User: The target is the HTH-type transcriptional regulator CdhR from Amycolatopsis, and the binder is a nanobody. How does the starting design sit on it?

Target: MTTFLVSHRHNYWDVLQESVDLVPSRAIREATRLIESRPDHQHSVASLAHAVGVSVRVLERGFRRYLDITPHNYLRDVRLRRARQDLEVSVPDAVTVAEVARRHGFFHFGRFAATYRDRFDEAPSDTLRRAGELFG

Starting design: QVQLVESGGGLVQAGGSLRLSCAASGSISLLNIMGWYRQAPGKQRELVAAIIGRRRTFYADSVKGRFTISRDNAKNTVYLQMNSLKPGDTAVYYCNLLDIQGEDGDNYWGQGTQVTVSS

Here is the predicted structure of the unmutated complex.
């Protein structure tokens, strides 16, 4: 199975790319790569559009069409995921939720907690407590 | 690293329904394309359905209208609802995750779950 899958890896990619409506355009993939590589950077929709060589309208349309999310909310999602990863490996007595939130660009802690709960179906304090239980 | 665990396969009579689940471990981006492939004995593995983001989907012509893929991003889980099953749907069903931002061809595969549709 593994040998067969390796030999057909290129073919699966080609099949998905022939379904033009599913795989995001190069500009969208590059914009997401910029966000993912530097989530702490002060990206704007304008700076992202400029960096990947498209208009703001094209960038926003692409994010909506392919990902059903705005570029701003995509950046927020990346930061939330990074914050969750940080919480999952943290020792509860060594850090606070507020410290982790600030590290990942969230400076309004009530908003962070609400947005986090909406995304992950738990509070950030629950994630931190669960991490401590795995080590406690 | 991503690990995929499928469940929900089994034996069902023609016309019946099954729901497959695939839980992914690890850090999952909205850019990951998750999907289901199937392989019947003596045939090549074929794409059945795929989803990117929350709702952007693809279906093979042979399953359109009968199968529905969905995704719960909070639980990192993708589902395949299979209705009006036919004996020709008998196959091993594999969950796949394609990381479109990784190095080309970064695919992750589950171990597969057998679906058998009796006439």
């Amino acid at each position: 199975m593994t040998t067969f899958l390796v030999s057909h890896r290129h073919n699966y990619w080609d099949v998905l790319q022939e379904s033009v409506d599913l795989v995001p355009s190069r500009a969208i993939r590059e914009a997401t790569r910029l966000i993912e590589s530097r989530p702490d950077h002060q990206h704007s929709v304008a700076s992202l559009a400029h960096a990947v060589g498209v208009s703001v309208r094209v960038l926003e349309r692409g994010f909506r069409r392919y990902l059903d999310i705005t570029p701003h909310n995509y950046l927020r999602d990346v930061r939330l995921r990074r914050a969750r990863q940080d919480l999952e490996v943290s020792v509860p007595d060594a850090v606070t939720v507020a410290e982790v939130a600030r590290r990942h660009g969230f400076f309004h802690f009530g908003r962070f907690a609400a947005t986090y709960r909406d995304r992950f179906d738990e509070a950030p304090s629950d994630t931190l407590r669960r991490a401590g239980e795995l080590f406690g | 690293q991503v690990q995929l665990v499928e469940s929900g396969g089994g034996l069902v009579q023609a016309g019946g329904s099954l729901r497959l689940s695939c839980a992914a471990s690890g850090s999952i981006s909205l850019l990951n394309i998750m999907g289901w492939y199937r392989q019947a004995p003596g045939k090549q593995r074929e794409l059945v359905a795929a989803i990117i983001g929350r709702r952007r989907t693809f279906y093979a012509d042979s399953v359109k209208g009968r199968f529905t893929i969905s995704r719960d991003n909070a639980k990192n889980t993708v589902y395949l609802q299979m209705n009006s099953l036919k004996p020709g749907d008998t196959a091993v069903y594999y969950c796949n995750l394609l990381d479109i931002q990784g190095e080309d061809g970064d695919n992750y595969w589950g171990q597969g779950t057998q679906v058998t549709v009796s006439s």

Reply: It has no reliably predicted placement. All structures and effects on binding here are computed from a model's assessment of the interface, not measured. Numbering runs sequentially along each chain, without an antibody scheme, and each design is compared with its parent, the best so far.

User: What does S29R in the binder's CDR1 do?

Reply: Predicted affinity is about the same, so the parent stays. Neither serine nor the longer, positively charged arginine gives a placement firm enough to read contacts from.

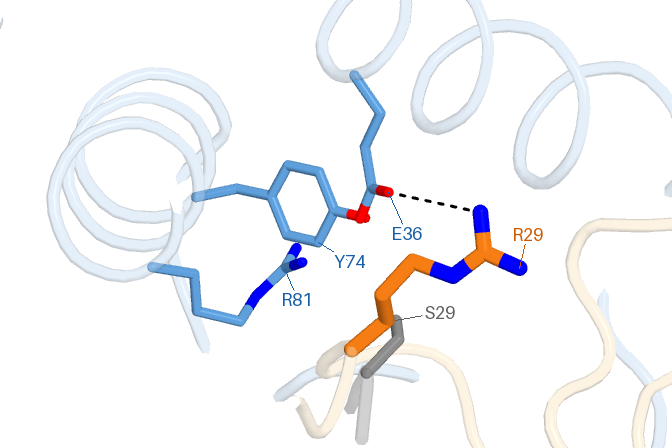
S29R with target Glu36, Tyr74 and Arg81; close-ups show old side chains in gray, new ones in orange and target residues in blue. Throughout, dashed lines are the polar contacts of just the one model drawn; the text counts only contacts that most of the models share.

User: And S29Y with R56P in CDR2?

Reply: Predicted affinity is lower, and both are dropped. Proline removes a charge and restricts the backbone, but with neither design reliably placed, no contact explains the decline.

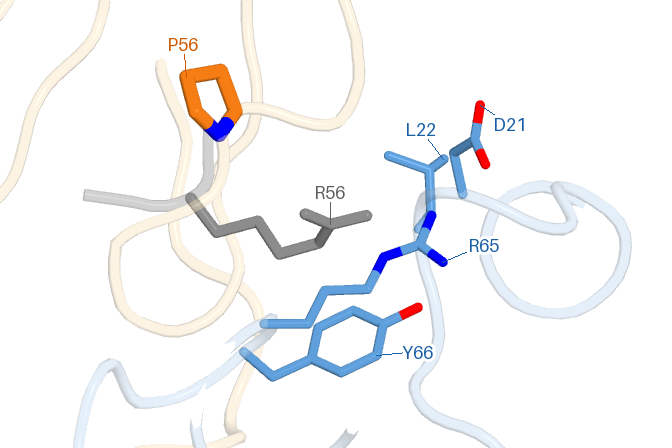
R56P with target Asp21, Leu22, Arg65 and Tyr66.

User: What about L98M in CDR3?

Reply: Predicted affinity holds level. This design does have a definite placement, with the flexible, nonpolar methionine against target Tyr12, Trp13 and Leu16. That brings no clear advantage, so the binder keeps Leu98.

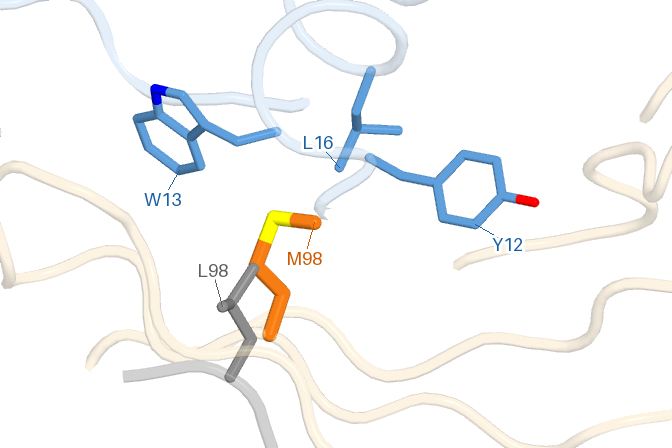
L98M with target Tyr12, Trp13 and Leu16.

User: How do L30I in CDR1 and I52T in CDR2 fare?

Reply: They leave predicted affinity essentially unchanged and are not kept. One moves a side-chain branch and the other adds polarity, but the binding arrangement remains uncertain.

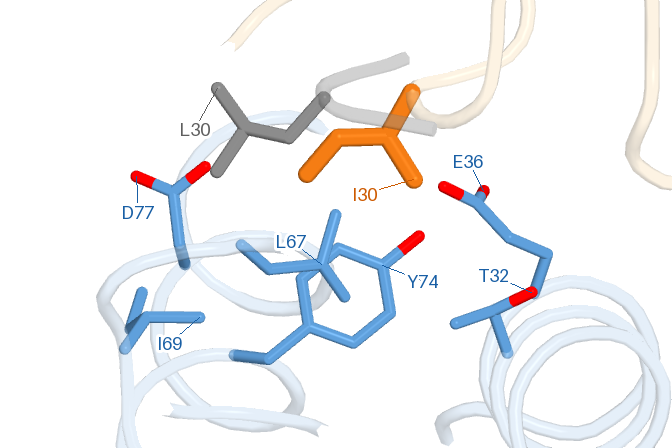
L30I with target Thr32, Glu36, Leu67, Ile69, Tyr74 and Asp77.

User: And I100V with Q101R, both in CDR3?

Reply: Predicted affinity hardly moves, so the starting design remains the parent. Trimming one side chain and making its neighbour positive yields no dependable contacts to interpret.

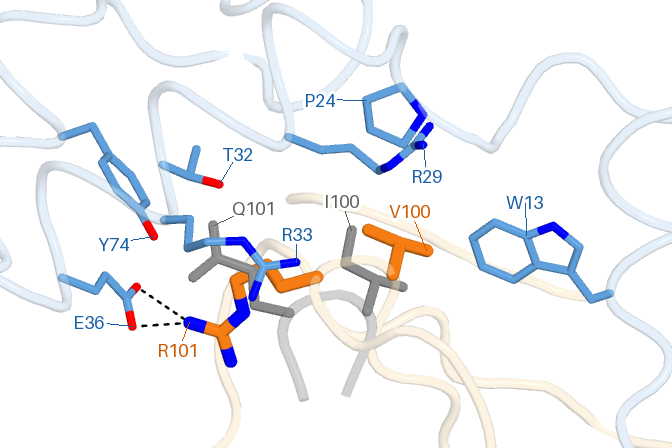
Q101R and I100V with target Trp13, Pro24, Arg29, Thr32, Arg33, Glu36 and Tyr74.

User: What does L31S in CDR1 do?

Reply: Predicted affinity rises sharply, and this becomes the parent. With Leu31 the nanobody has no settled position, whereas Ser31 rests against target Thr32 and Tyr74 and hydrogen bonds to that tyrosine. The site probably has room for a small hydroxyl group but not a bulky hydrocarbon. As the only substitution, it gets the credit.

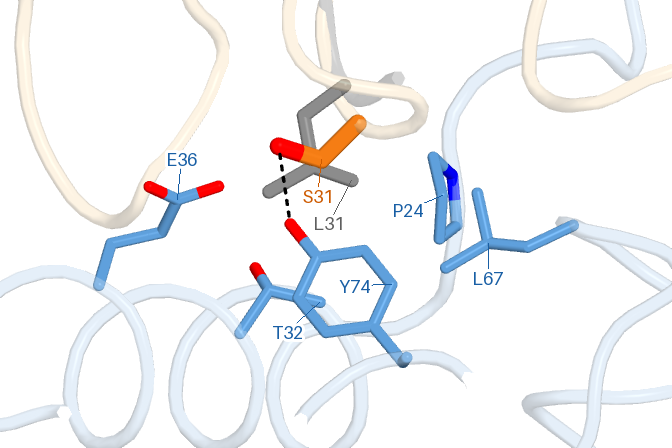
L31S with target Pro24, Thr32, Glu36, Leu67 and Tyr74.

User: What about S27P in CDR1 with F58P in CDR2?

Reply: This is expected to be a much weaker binder and is set aside. In the parent, Ser27 grazes target Arg81 and Gln85, while Phe58 lies against target Val20. With the prolines, the placement becomes uncertain. Losing the aromatic contact or constraining either stretch of backbone could be responsible.

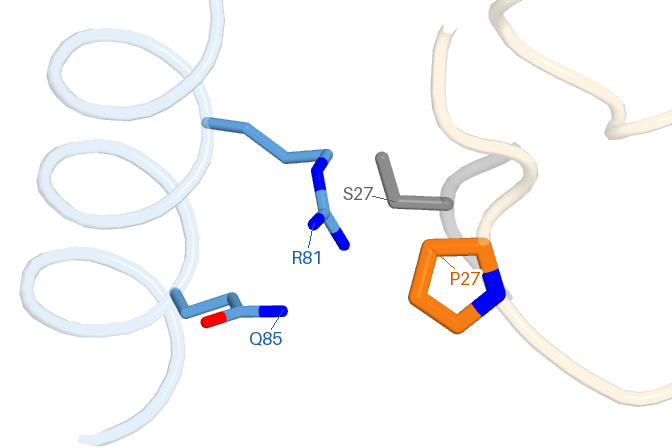
S27P with target Arg81 and Gln85.

User: And R54S with R56F in CDR2?

Reply: The pair is predicted to destabilize the complex greatly, so both arginines stay. The parent's Arg54 shares a backbone hydrogen bond with target Leu67. Its Arg56 forms a salt bridge with target Asp21, hydrogen bonds to that residue's backbone and leans on target Leu22 and Tyr66.

The new design has no dependable placement. Phenylalanine would remove a possible repulsion from target Arg65, but it cannot replace the polar bonds, which may matter more. The cost cannot be divided between the substitutions.

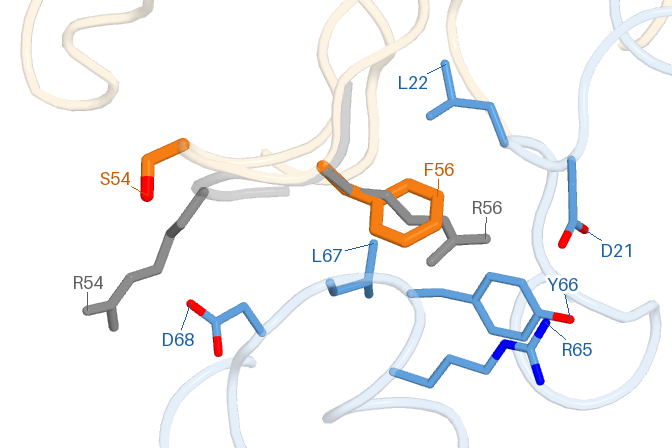
R56F and R54S, laid onto the parent's pose, with target Asp21, Leu22, Arg65, Tyr66, Leu67 and Asp68.

User: How do S27R and S29Y in CDR1 fare?

Reply: Predicted affinity increases, and both join Ser31 in the parent. Ser29 hydrogen bonds to target Glu36 and Tyr74, whereas Tyr29 spreads across target Glu36, Val78 and Arg81 and hydrogen bonds to Arg82. Arg27 trades serine's glancing contacts for packing against target Arg82, despite their like charges.

Elsewhere, binder Ser31 and Asn76 gain hydrogen bonds to target Glu36 and Arg81 respectively, and binder Arg55 settles against target Asp68. Some packing is lost, by Ser31 against target Tyr74 and by Gln101 against target Glu36. The tyrosine's broad coverage plausibly helps, though this design does not isolate it.

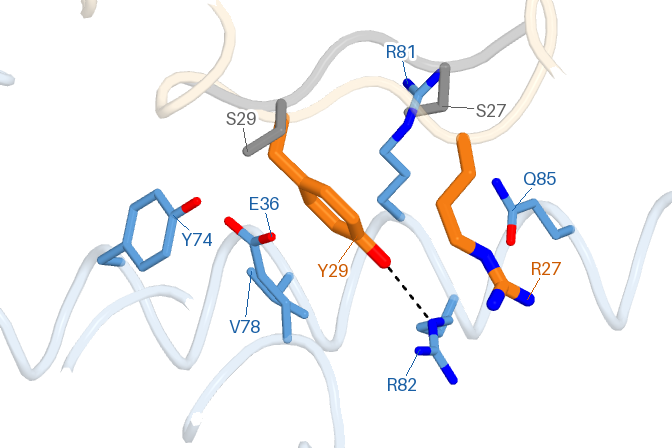
S29Y and S27R with target Glu36, Tyr74, Val78, Arg81, Arg82 and Gln85.

User: What about L30F with S31F?

Reply: Predicted affinity falls steeply, and neither is kept. The parent's Leu30 only brushes target Leu67, Ile69, Tyr74 and Asp77, while its Ser31 touches target Thr32 and hydrogen bonds to Glu36 and Tyr74. With two phenylalanines, no clear placement survives. This fits a need for a small polar residue at binder position 31, although Phe30 may contribute.

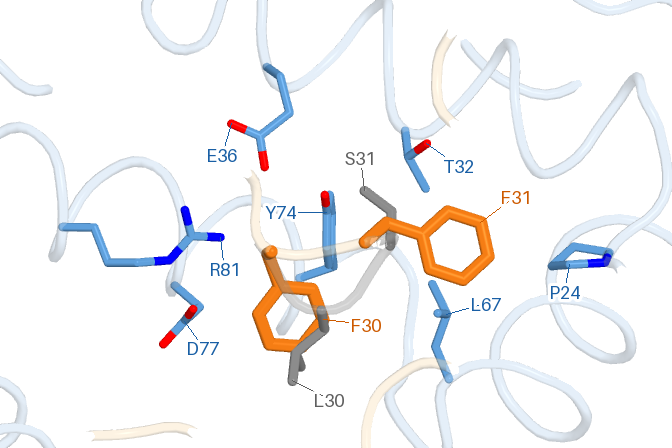
S31F and L30F with target Pro24, Thr32, Glu36, Leu67, Tyr74, Asp77 and Arg81.

User: What does Y29L do alone?

Reply: Predicted affinity is much lower, so Tyr29 stays. Leucine keeps the contact with target Glu36 but loses Val78, Arg81 and the hydrogen bond to Arg82. Binder Asn76 also loses its bond to target Arg81. Hydrophobicity alone seems insufficient here: tyrosine offers longer reach, a flat ring and a hydroxyl.

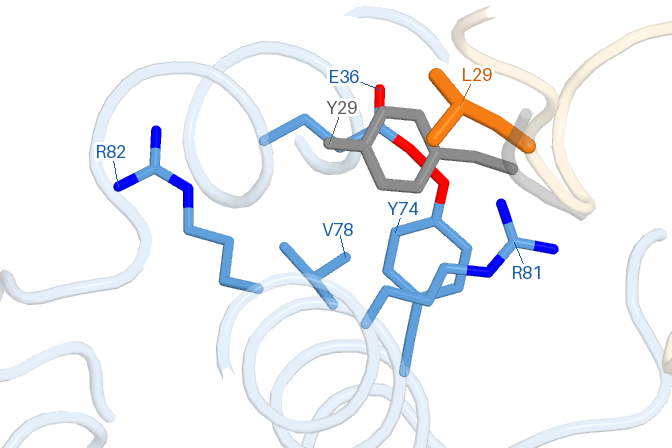
Y29L with target Glu36, Tyr74, Val78, Arg81 and Arg82.

User: And Y29L together with A50V in CDR2?

Reply: This design is expected to be a far weaker binder and is discarded. Leu29 again retains only target Glu36, and Val50, like alanine, just skims target Leu22. CDR2 also loses Arg54's backbone bond to target Leu67, Arg55's packing against target Asp68 and Arg56's salt bridge with target Asp21. Y29L could account for the drop by itself, so valine's effect is unclear.

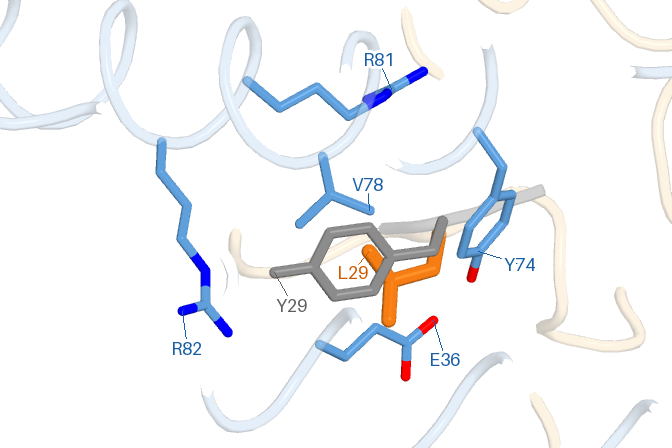
Y29L with target Glu36, Tyr74, Val78, Arg81 and Arg82.

User: How about I51V with R55I in CDR2?

Reply: Predicted affinity is much the same, and the parent stands. Either residue at binder position 51 makes only marginal contact with target Leu22. Ile55 still lies against target Asp68 but lacks arginine's salt bridge. Binder Arg54's backbone bond to target Leu67 and binder Phe58's contact with target Val20 also disappear. These interactions seem dispensable here; salt bridges often add little when water competes for the charges.

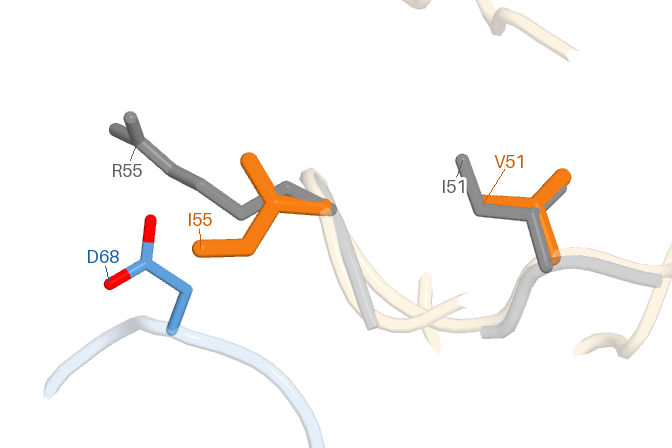
R55I and I51V with target Asp68.

User: What does L30I do by itself?

Reply: Predicted affinity decreases, so Leu30 is retained. Isoleucine presses against target Ile69 and Tyr74, which leucine only grazes, but binder Arg54 loses its backbone bond to target Leu67. The previous design loses that bond without a net cost, so the contacts do not fully explain this. Branching next to the backbone may suit the loop poorly.

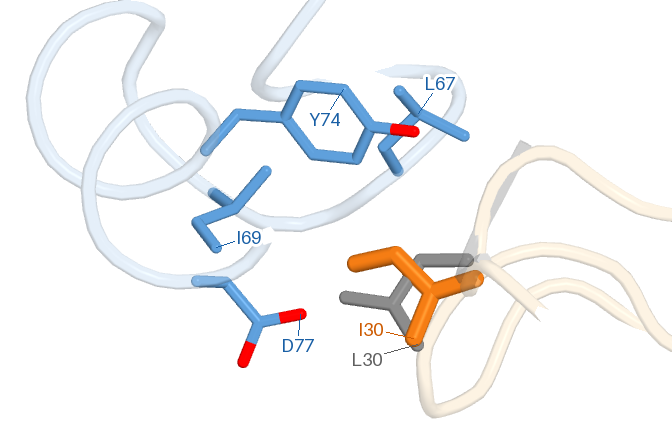
L30I with target Leu67, Ile69, Tyr74 and Asp77.

User: And Q101N with D104P in CDR3?

Reply: Together they are predicted to stabilize the complex, and both enter the parent. Asn101, like glutamine, hydrogen bonds to target Thr32 and Glu36 and rests against Arg33. Neither Asp104 nor Pro104 touches the target consistently, so the contacts offer no explanation. A shorter amide or a stiffer loop might reduce the flexibility lost on binding, but neither substitution is isolated.

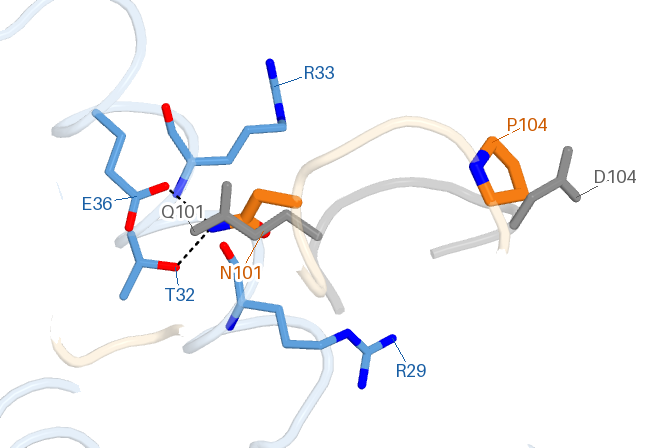
Q101N and D104P with target Arg29, Thr32, Arg33 and Glu36.

User: What about Y29L with G105F in CDR3?

Reply: Predicted affinity falls a long way, leaving the parent in place. Gly105 lightly touches target Arg9 and Trp13, whereas Phe105 sits against target Trp13, Val23 and Arg29. Binder Arg27 also meets the like-charged target Arg81, and binder Leu30 meets target Tyr74.

However, Leu29 again keeps only target Glu36. The binder also loses Ile28's backbone bond to target Arg81, Ser31's bond to target Glu36 and Leu47's contact with target Leu16. The added packing apparently cannot make up for the missing tyrosine.

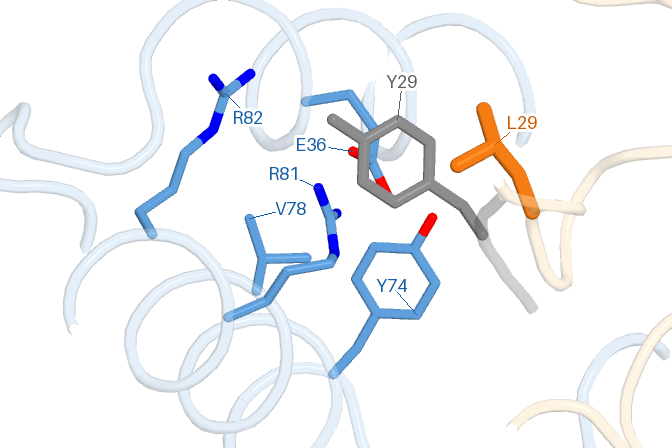
Y29L with target Glu36, Tyr74, Val78, Arg81 and Arg82.

User: How do R27Q and A50L fare?

Reply: Predicted affinity is lower, and neither carries forward. Gln27 preserves arginine's hydrogen bond to target Gln85 and removes the like charge near target Arg82. Leu50 contacts target Leu22 more fully than alanine does. Yet the binder's framework residues Arg45 and Leu47 lose contact with target Tyr12 and Leu16 respectively. Extra bulk at position 50 may push the framework away, though R27Q could also matter.

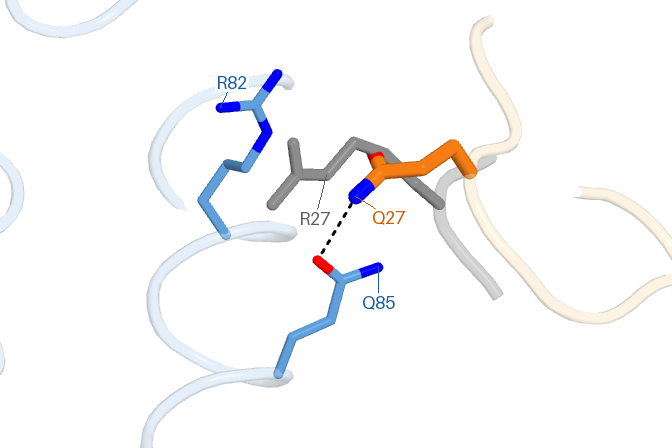
R27Q with target Arg82 and Gln85.

User: And S31H with I100V?

Reply: They are predicted to destabilize the complex severely and are dropped. His31 touches target Arg29 and hydrogen bonds to Thr32, giving up serine's bonds to Glu36 and Tyr74. Val100 keeps isoleucine's contact with target Arg29 but exchanges Pro24 for Val23.

The nanobody shifts: its Leu30 gains target Leu67 and Tyr74, and its Leu47 gains target Val15. Meanwhile, its Tyr29 leaves target Val78 and Arg81, and its Ile28 loses the backbone bond to Arg81. Histidine may be too large for the serine's site, though valine's share is unknown.

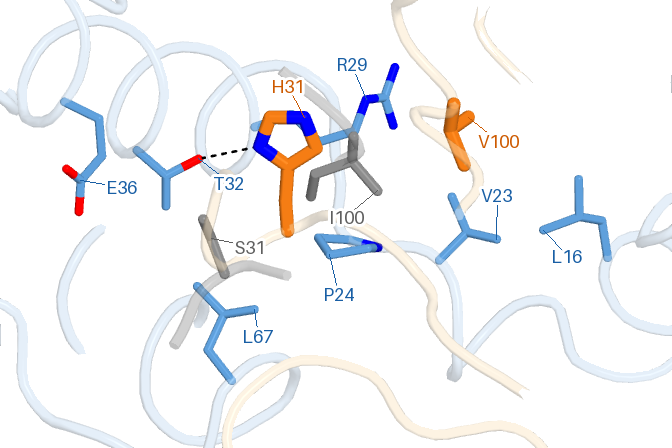
S31H and I100V with target Leu16, Val23, Pro24, Arg29, Thr32, Glu36 and Leu67.

User: Which design is best overall?

Reply: The one carrying S27R, S29Y, L31S, Q101N and D104P. Its predicted affinity is far higher than the starting design's, and its interface is modelled with confidence.

Final design: QVQLVESGGGLVQAGGSLRLSCAASGRIYLSNIMGWYRQAPGKQRELVAAIIGRRRTFYADSVKGRFTISRDNAKNTVYLQMNSLKPGDTAVYYCNLLDINGEPGDNYWGQGTQVTVSS

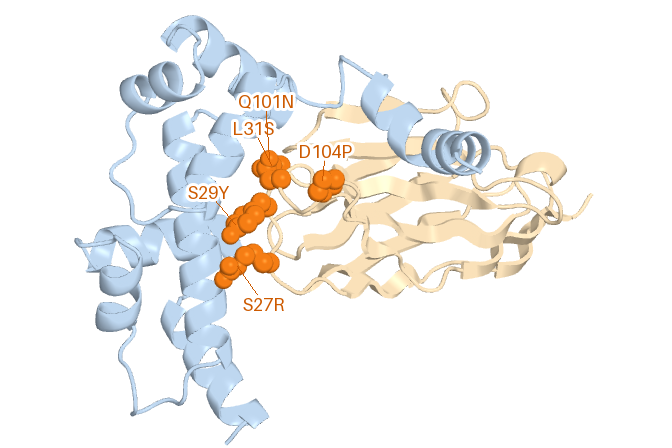
The whole final complex, with the target in pale blue, the binder in pale orange and side chains that differ from the start as orange spheres.

User: What does this target want from a binder?

Reply: The predictions are clearest in CDR1. They favor a small polar residue at binder position 31, where serine bonds to target Glu36 and Tyr74, and tyrosine at 29, reaching target Val78, Arg81 and Arg82. Tyrosine appears to need a supportive setting, since predicted affinity falls when it arrives with Pro56 while Leu31 is still present.

In CDR2, they favor keeping Arg54 and Arg56, which form salt bridges with target Asp68 and Asp21 respectively, while Arg55's charge seems optional. In CDR3, the favored design has nonpolar Leu98 against target Trp13, Ile100 against target Pro24 and Arg29, and an amide at 101 bonding to target Thr32 and Glu36, with proline at 104. The binder's framework adds Tyr37, Arg45 and Trp109 around target Tyr12, and Leu47 against target Leu16.

The predictions argue against bulk at binder position 31, leucine at 29 and isoleucine at 30. Less certainly, because they come paired with other substitutions, they disfavor leucine at 50 and prolines at 27, 56 and 58. Extra packing elsewhere is not predicted to compensate for disturbing the binder's Tyr29 or Ser31.